# Sequence changes in a nanobody against a Halogranum CARDB protein

The target was a CARDB protein from Halogranum, possibly a single domain of it: MTAEVKVSEFDYGESDDGKLRVTATVRNETDEPTTVTLIANVTAGKGEKKQELDRSERFEIDDGSSADASFTFDVPYTRFERNGSLDLEVHSERQ

The starting binder was a nanobody, numbered sequentially along its chain: QVQLVESGGGLVQPGGSLRLSCAASGFTISDYNMIWVRQAPGKGPEWIAYINHSGVIVRDDSTKGRFTISRDNAKNTLYLQMTSLKPEDTALYYCARMKPGILRFDYRGPGTQVTVSS

The two are predicted to dock like this:
């Protein structure tokens, strides 16, 4: 039995208040409903001013379906755009 | 005409390292968002790492930080540094040019095969 739950789409941009906003779509490509935790890990800046933040969201996704997530991070978008990184982790909680 | 040509794949032992290259022609890679994708036999495509035109990196952290995307603008070439390779990393690896902020590509290369086995 092979389970594939993955980020199928992502985007990032500047929120209305100038912060980093990350969106992602998680697709359940398995043949059964799956509970998923999506974690977004963000770094922005360099050296002693480097910020590291994470946000997560848990959702249930029917087989063959997708779910969307949106995170706003308390970092200036321009700081991320200059020296940022984003890691997206998906963990399935299949039984 | 837009072309992407991958190289650097091959047979490697578990724990080994490889650096994949993606030579671009017909466009300037720093004007576009670029991505590495792999596809193992019998599985759907799996994106690995993305670099936007400004140099921001987004990774699918299922590889636990073992894979690093980079580019050399002077050589118009995209790279994927792979370390601590495992048999499950065996796949066809290809690069693609993307539309800004959307995980949809308009051009991809033919790929380079990476095989990790004893």
């Amino acid at each position: 039995m092979t389970a594939e739950v993955k980020v199928s789409e992502f985007d990032y941009g500047e929120s209305d208040d100038g912060k980093l906003r990350v969106t992602a779509t998680v697709r359940n490509e398995t043949d059964e409903p799956t509970t998923v935790t999506l974690i977004a890990n963000v770094t922005a800046g360099k050296g002693e001013k480097k910020q590291e933040l994470d946000r997560s969201e848990r959702f249930e996704i029917d087989d063959g379906s997708s779910a969307d997530a949106s995170f706003t991070f308390d970092v200036p978008y321009t700081r991320f755009e200059r020296n940022g990184s984003l890691d997206l982790e998906v963990h399935s909680e299949r039984q | 005409q837009v072309q992407l040509v991958e190289s650097g794949g091959g047979l490697v032992q578990p724990g080994g390292s490889l650096r994949l290259s993606c030579a671009a022609s017909g466009f300037t890679i720093s004007d576009y968002n670029m991505i590495w994708v792999r596809q193992a036999p019998g599985k759907g495509p799996e994106w690995i790492a993305y670099i936007n035109h400004s140099g921001v990196i987004v990774r699918d952290d299922s590889t636990k930080g073992r894979f690093t995307i980079s580019r050399d603008n002077a050589k118009n070439t995209l790279y994927l540094q792979m370390t601590s390779l495992k048999p499950e990393d065996t796949a066809l690896y290809y690069c693609a040019r993307m539309k800004p902020g959307i995980l949809r590509f308009d051009y991809r290369g033919p790929g380079t095969q990476v095989t990790v086995s004893s």

Every structure and binding effect described here was predicted by computation rather than measured.

## CDR2 and the neighboring CDR3 loop

The first mutant combined Y50I, I57Y and R59N in the binder's CDR2. Tyr50 had rested on target Phe10 and Tyr12, and Ile57 had made a backbone hydrogen bond with target Leu86. Arg59 had paired with the backbone of target Leu86 and Leu88 while forming a salt bridge to target Asp87.

Together, these replacements were predicted to diminish binding severely, and the starting design remained the running best. No reliable model of the complex emerged. Losing both an aromatic contact and a charge pair may have been too costly, though the individual effects could not be separated.

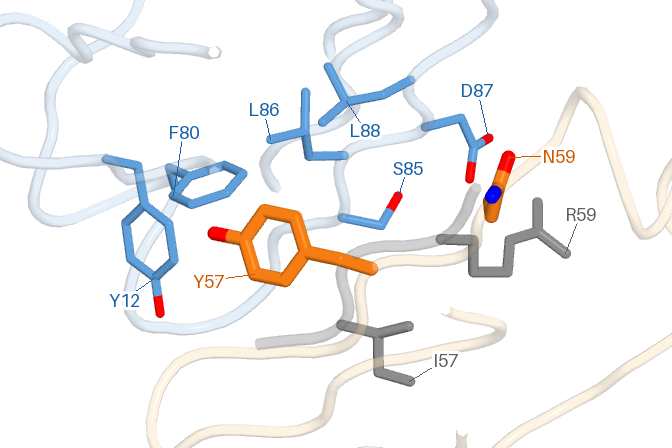
I57Y and R59N are laid onto the earlier pose near target Tyr12, Phe80 and Ser85 to Leu88, with old side chains gray, new ones orange and target residues blue. Dashes in these pictures mark polar contacts in a single prediction; the text counts only contacts that most of the models share.

Next came N52S and I57K in CDR2, with G101V in CDR3. Asn52 had packed against and hydrogen bonded to target Tyr12, Ile57 had paired with the backbone of target Leu86, and Gly101 had grazed target Asp11.

This mutant outperformed the start in silico and became the running best. Ser52 only brushed target Tyr12, Lys57 kept the backbone bond, and Val101 had no lasting contact. Lysine may have suited this acidic target, but no new contact explained the gain, and no single replacement could be credited.

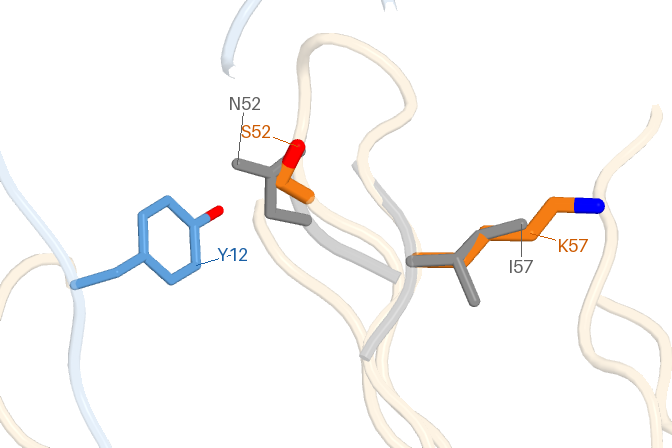
I57K and N52S are shown with target Tyr12.

V101A then shortened the CDR3 valine, which had no consistent partner on the target. The predicted effect was neutral, so Val101 stayed. Ala101 lightly touched target Phe10 and Asp11, and binder Asp61 no longer lay near the like charge of target Asp87. Position 101 appeared to care little which of these two aliphatic residues it held.

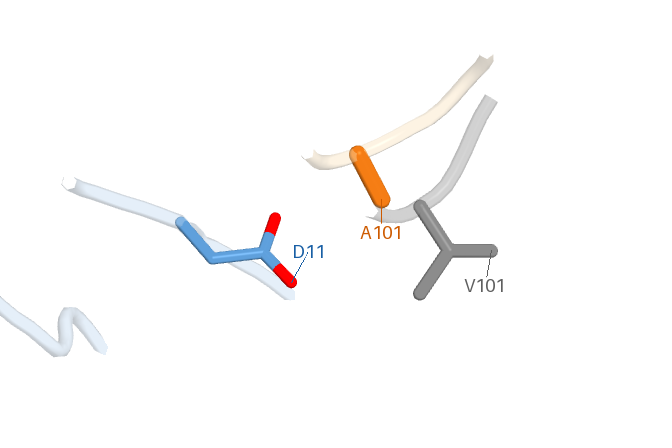
V101A is shown with target Asp11.

H53R, S54D and K57H were made together in CDR2. His53 had lacked a stable target contact, Ser54 had hydrogen bonded to the backbone of target Glu81, and Lys57 had made the backbone bond to target Leu86.

The mutant underperformed the running best in silico by a wide margin and was dropped. It could not be placed on the target with confidence. An aspartate near target Glu81 might have introduced charge repulsion, although either accompanying replacement could also have been responsible.

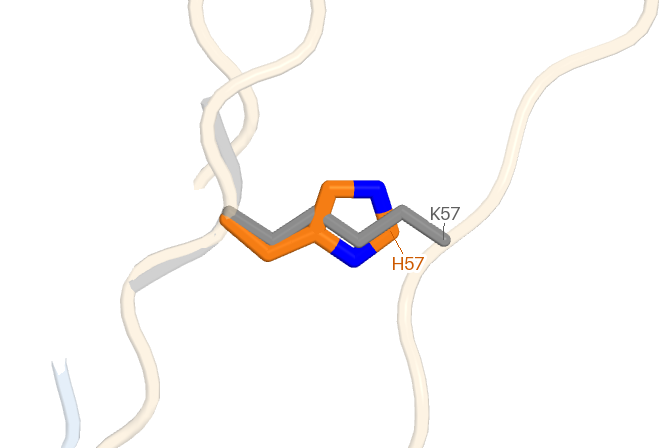
K57H is shown, with no target residue near enough to be drawn.

The pair H53T and K99G altered a CDR2 histidine and a CDR3 lysine, neither of which had steadily touched the target. Its predicted effect was positive, and both replacements entered the running best. Thr53 and Gly99 made no persistent contacts either, so the interface offered no direct explanation. One or both may have changed the shapes that the loops preferred.

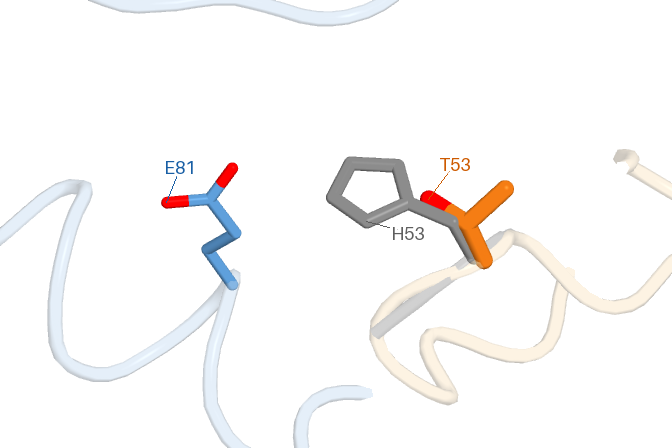
H53T is shown with target Glu81.

## Side chains facing the target's strands

R59N was now tested alone. Beyond its backbone bonds to target Leu86 and Leu88, Arg59 had lain against target Asp87 and formed a salt bridge with it.

The replacement was predicted to diminish binding, and arginine was retained. Asn59 preserved the backbone bonds but lost the packing and the salt bridge. Elsewhere, binder Tyr50 gained a hydrogen bond to target Tyr12, binder Ser54 settled against target Glu81, and binder Asp61 was no longer close to target Asp87. These changes apparently did not compensate, suggesting that the long, positive side chain contributed something that backbone pairing alone could not.

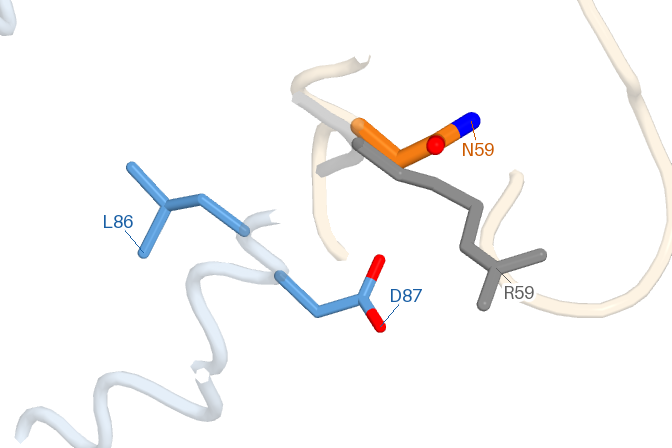
R59N is shown with target Leu86 and Asp87.

In CDR3, L103G removed a side chain that had packed against target Glu9 and Phe10. This mutant underperformed in silico, so the running best kept Leu103. Gly103 had no sustained contact with the target. The likely cost was the loss of nonpolar cover over the target's phenylalanine, perhaps compounded by the extra flexibility that glycine gives a loop.

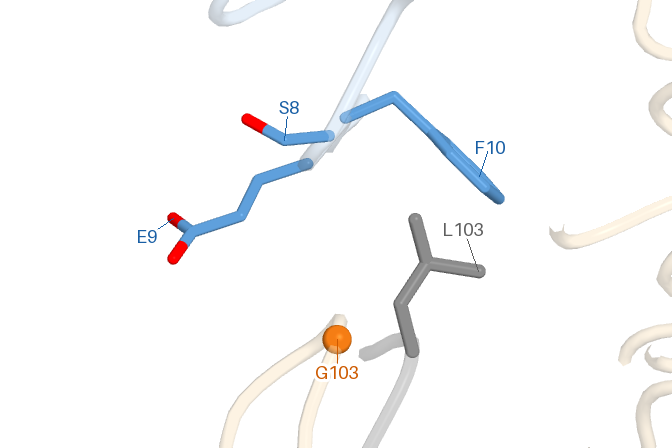
L103G is shown with target Ser8, Glu9 and Phe10.

G55V and V58M enlarged two CDR2 residues. Gly55 had skimmed target Gly84, while Val58 had nestled against target Phe10, Tyr12 and Leu86.

The predicted effect was strongly negative, and neither replacement was kept. With no dependable bound structure, the cause remained uncertain. Methionine may have been too long for the hydrophobic patch, or valine may have fitted poorly where the loop had used glycine.

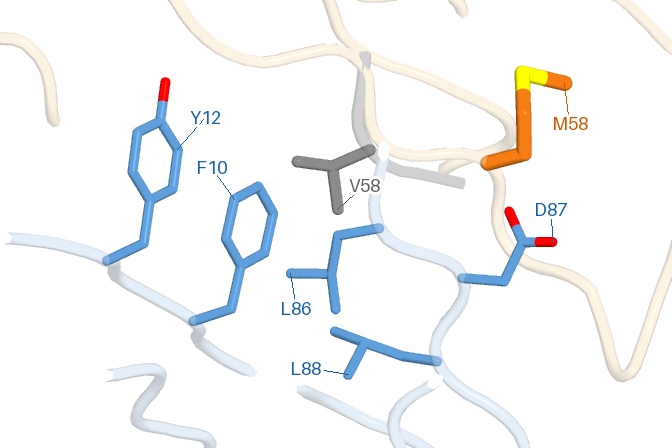
V58M is laid onto the earlier pose among target Phe10, Tyr12, Leu86, Asp87 and Leu88.

S52I put a branched, nonpolar side chain in place of the CDR2 serine that had just reached target Tyr12. It was predicted to diminish binding sharply, and Ser52 stayed. The mutant had no convincing placement on the target. Since both asparagine and serine had been accommodated here, the position probably suited a compact polar residue better than a bulky hydrophobic one.

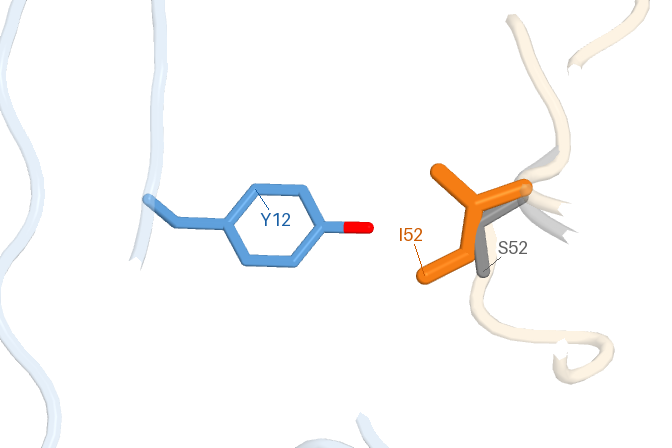
S52I is laid onto the earlier pose beside target Tyr12.

## The CDR2 turn and its surroundings

S54L replaced the serine that had hydrogen bonded to the backbone of target Glu81, where a helical stretch gave way to a loop.

This replacement was predicted to boost binding and joined the running best. Leu54 packed against target Arg82 and formed a backbone hydrogen bond with target Asn83, while binder Tyr50 gained a hydrogen bond to target Tyr12. Arginine has a nonpolar stalk beneath its charged tip, and leucine may have used that surface to seat the turn against the target's loop.

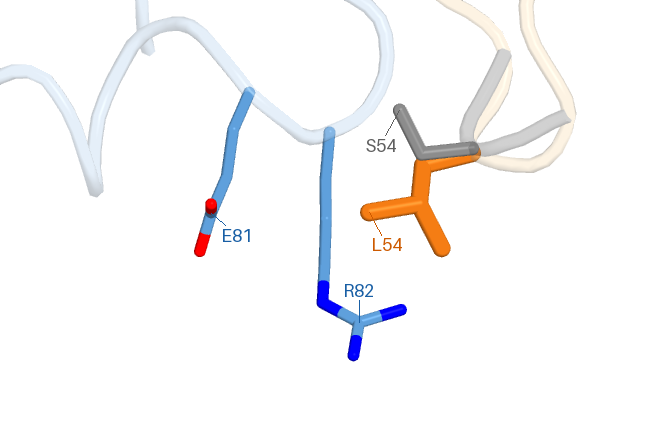
S54L is shown with target Glu81 and Arg82.

At the adjacent position, G55L added a side chain to the glycine that had lightly contacted target Asn83 and Gly84. The mutant greatly underperformed the running best in silico and was set aside. No trustworthy complex was obtained. As with the earlier mutant containing Val55, there may have been too little room, or the turn may have required backbone angles that glycine adopts most easily.

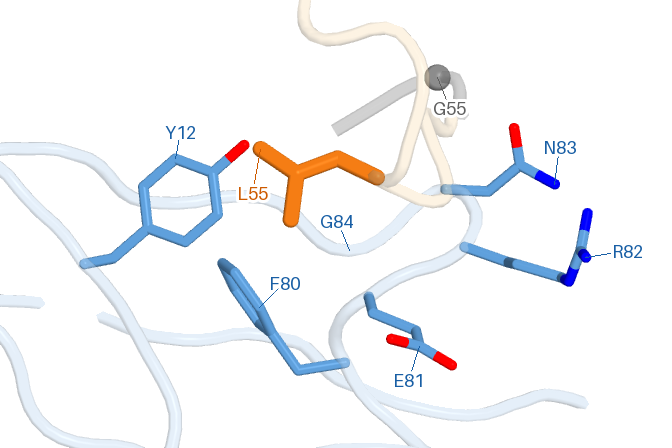
G55L is laid onto the earlier pose near target Tyr12 and Phe80 to Gly84.

Another mutant paired S52G in CDR2 with L103Y in CDR3. Ser52 had made glancing contact with target Tyr12, and Leu103 had leaned on target Phe10.

The predicted effect was large and negative, leaving the running best unchanged. The bound arrangement was too uncertain to interpret. Glycine could have loosened CDR2, or the broad tyrosine ring could have fitted poorly against target Phe10, but neither replacement was tested alone.

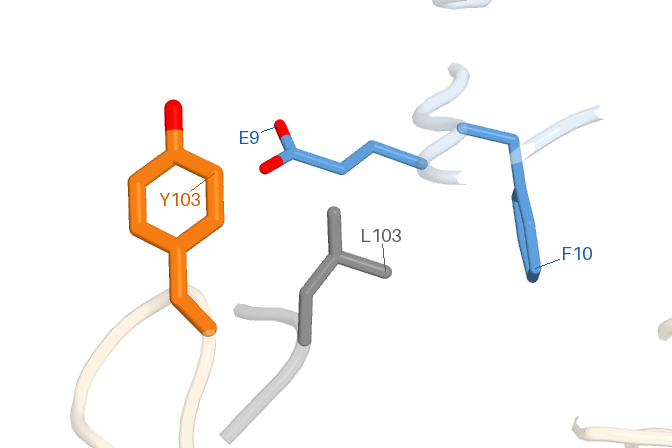
L103Y is laid onto the earlier pose beside target Glu9 and Phe10.

L54G and K57I followed, both in CDR2. Leu54 had rested on target Arg82 and bonded to the backbone of target Asn83, while Lys57 had made backbone hydrogen bonds with target Gly84 and Leu86.

The pair was predicted to diminish binding and was not carried forward. Ile57 kept its backbone bonds, whereas Gly54 only grazed target Glu81, Arg82 and Asn83. That pattern, together with the result for S54L, pointed toward the loss of leucine, although removing the lysine's charge may also have mattered.

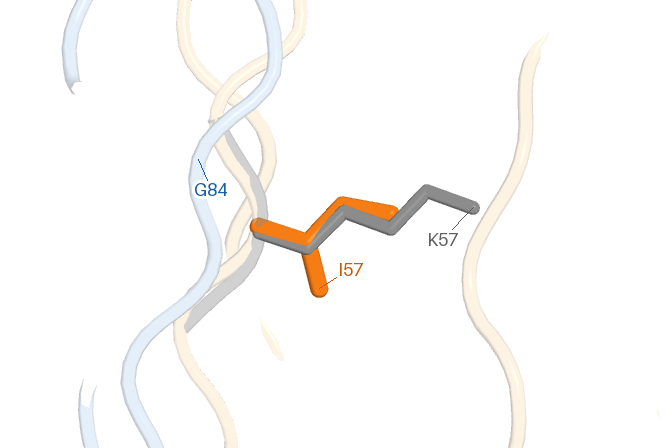
K57I is shown with target Gly84.

## Positions across CDR2 and CDR3

S52L, R59N and L103T changed both loops at once. Ser52 had brushed target Tyr12, and Leu103 had covered target Phe10. Arg59 had supplied backbone bonds to target Leu86 and Leu88, plus packing and a salt bridge at target Asp87.

In silico, this mutant underperformed heavily, and the running best stood. It yielded no credible binding geometry. The result was consistent with the separate penalties for R59N, for isoleucine at position 52 and for removing the Leu103 side chain, though each replacement's share was unknown.

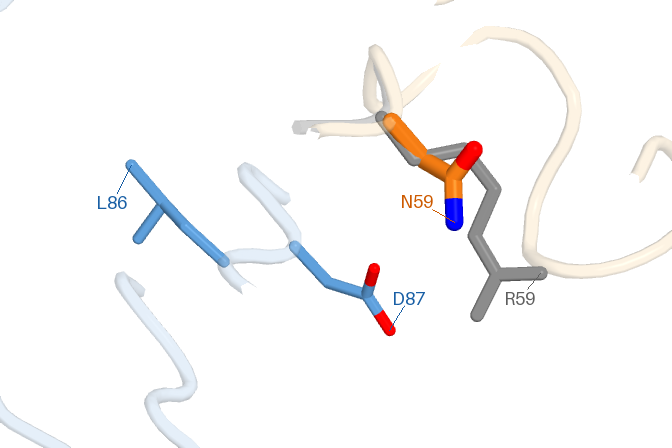
R59N is laid onto the earlier pose with target Leu86 and Asp87.

M98P replaced a methionine near the start of CDR3 that had made no regular contact with the target. The mutant outperformed the running best in silico and took its place. Pro98 also lacked a steady target contact, and binder Lys43 stopped packing against target Thr2, so the contacts did not account for the gain. Because proline restricts the backbone, it may have held CDR3 in a shape suited to the target.

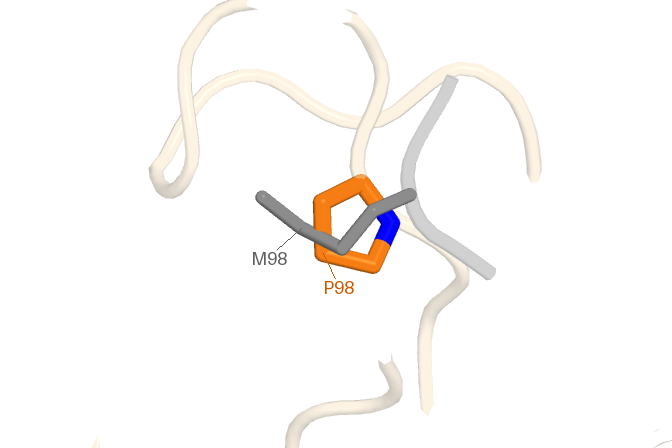
M98P is shown, with no target residue close enough to appear.

G55H introduced an imidazole ring at the CDR2 glycine that had skimmed target Asn83 and Gly84. It was predicted to diminish binding greatly, and glycine was retained. The complex could not be modelled reliably. Histidine is much more polar than leucine yet fared similarly, which suggested a limit set by size or backbone geometry.

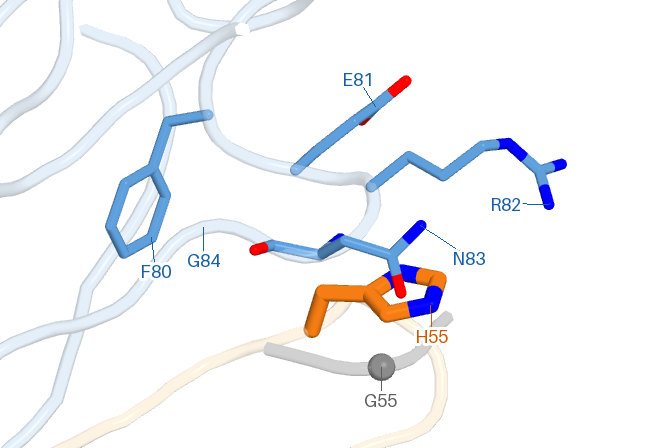
G55H is laid onto the earlier pose near target Phe80, Glu81, Arg82, Asn83 and Gly84.

## The interface as a whole

The best design overall carried N52S, H53T, S54L, I57K, M98P, K99G and G101V. It far outperformed the start in silico, and its interface was predicted with confidence.

Its sequence was: QVQLVESGGGLVQPGGSLRLSCAASGFTISDYNMIWVRQAPGKGPEWIAYISTLGVKVRDDSTKGRFTISRDNAKNTLYLQMTSLKPEDTALYYCARPGPVILRFDYRGPGTQVTVSS

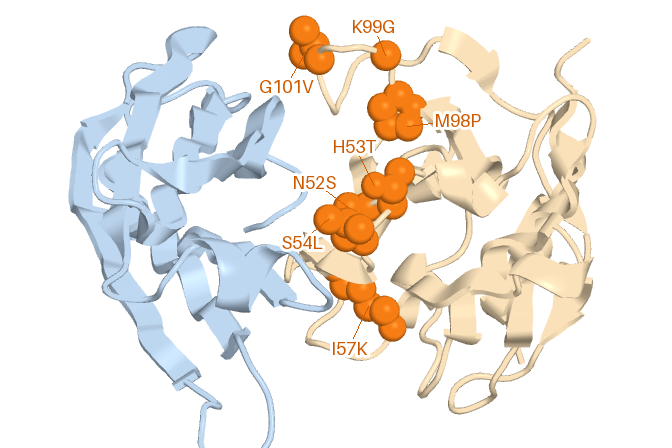
The whole final complex is shown with the target pale blue, the binder pale orange and the side chains that differ from the start as orange spheres.

The predictions favored a binder that combined backbone pairing with nonpolar packing. Binder Lys57, Arg59 and Asp61 hydrogen bonded along the target backbone at Gly84, Leu86 and Leu88. Binder Trp47, Tyr50, Val58, Ile102 and Leu103 gathered around target Phe10, while binder Val56 met target Tyr12, Phe80 and Glu81. Aromatic or aliphatic side chains appeared to suit these packing positions, although only Leu103 was probed on its own.

The clearest predicted preferences on the binder were arginine at 59 opposite target Asp87, leucine at 54 against target Arg82, leucine at 103 over target Phe10, and glycine at 55. A small polar residue at 52 and proline at 98 were also favored, whereas Thr53, Lys57, Gly99 and Val101 were favored only as parts of combinations. The predictions argued against adding bulk at 55, placing a large hydrophobic residue at 52, giving up the salt bridge at 59, or stripping away the leucine side chains at 54 and 103.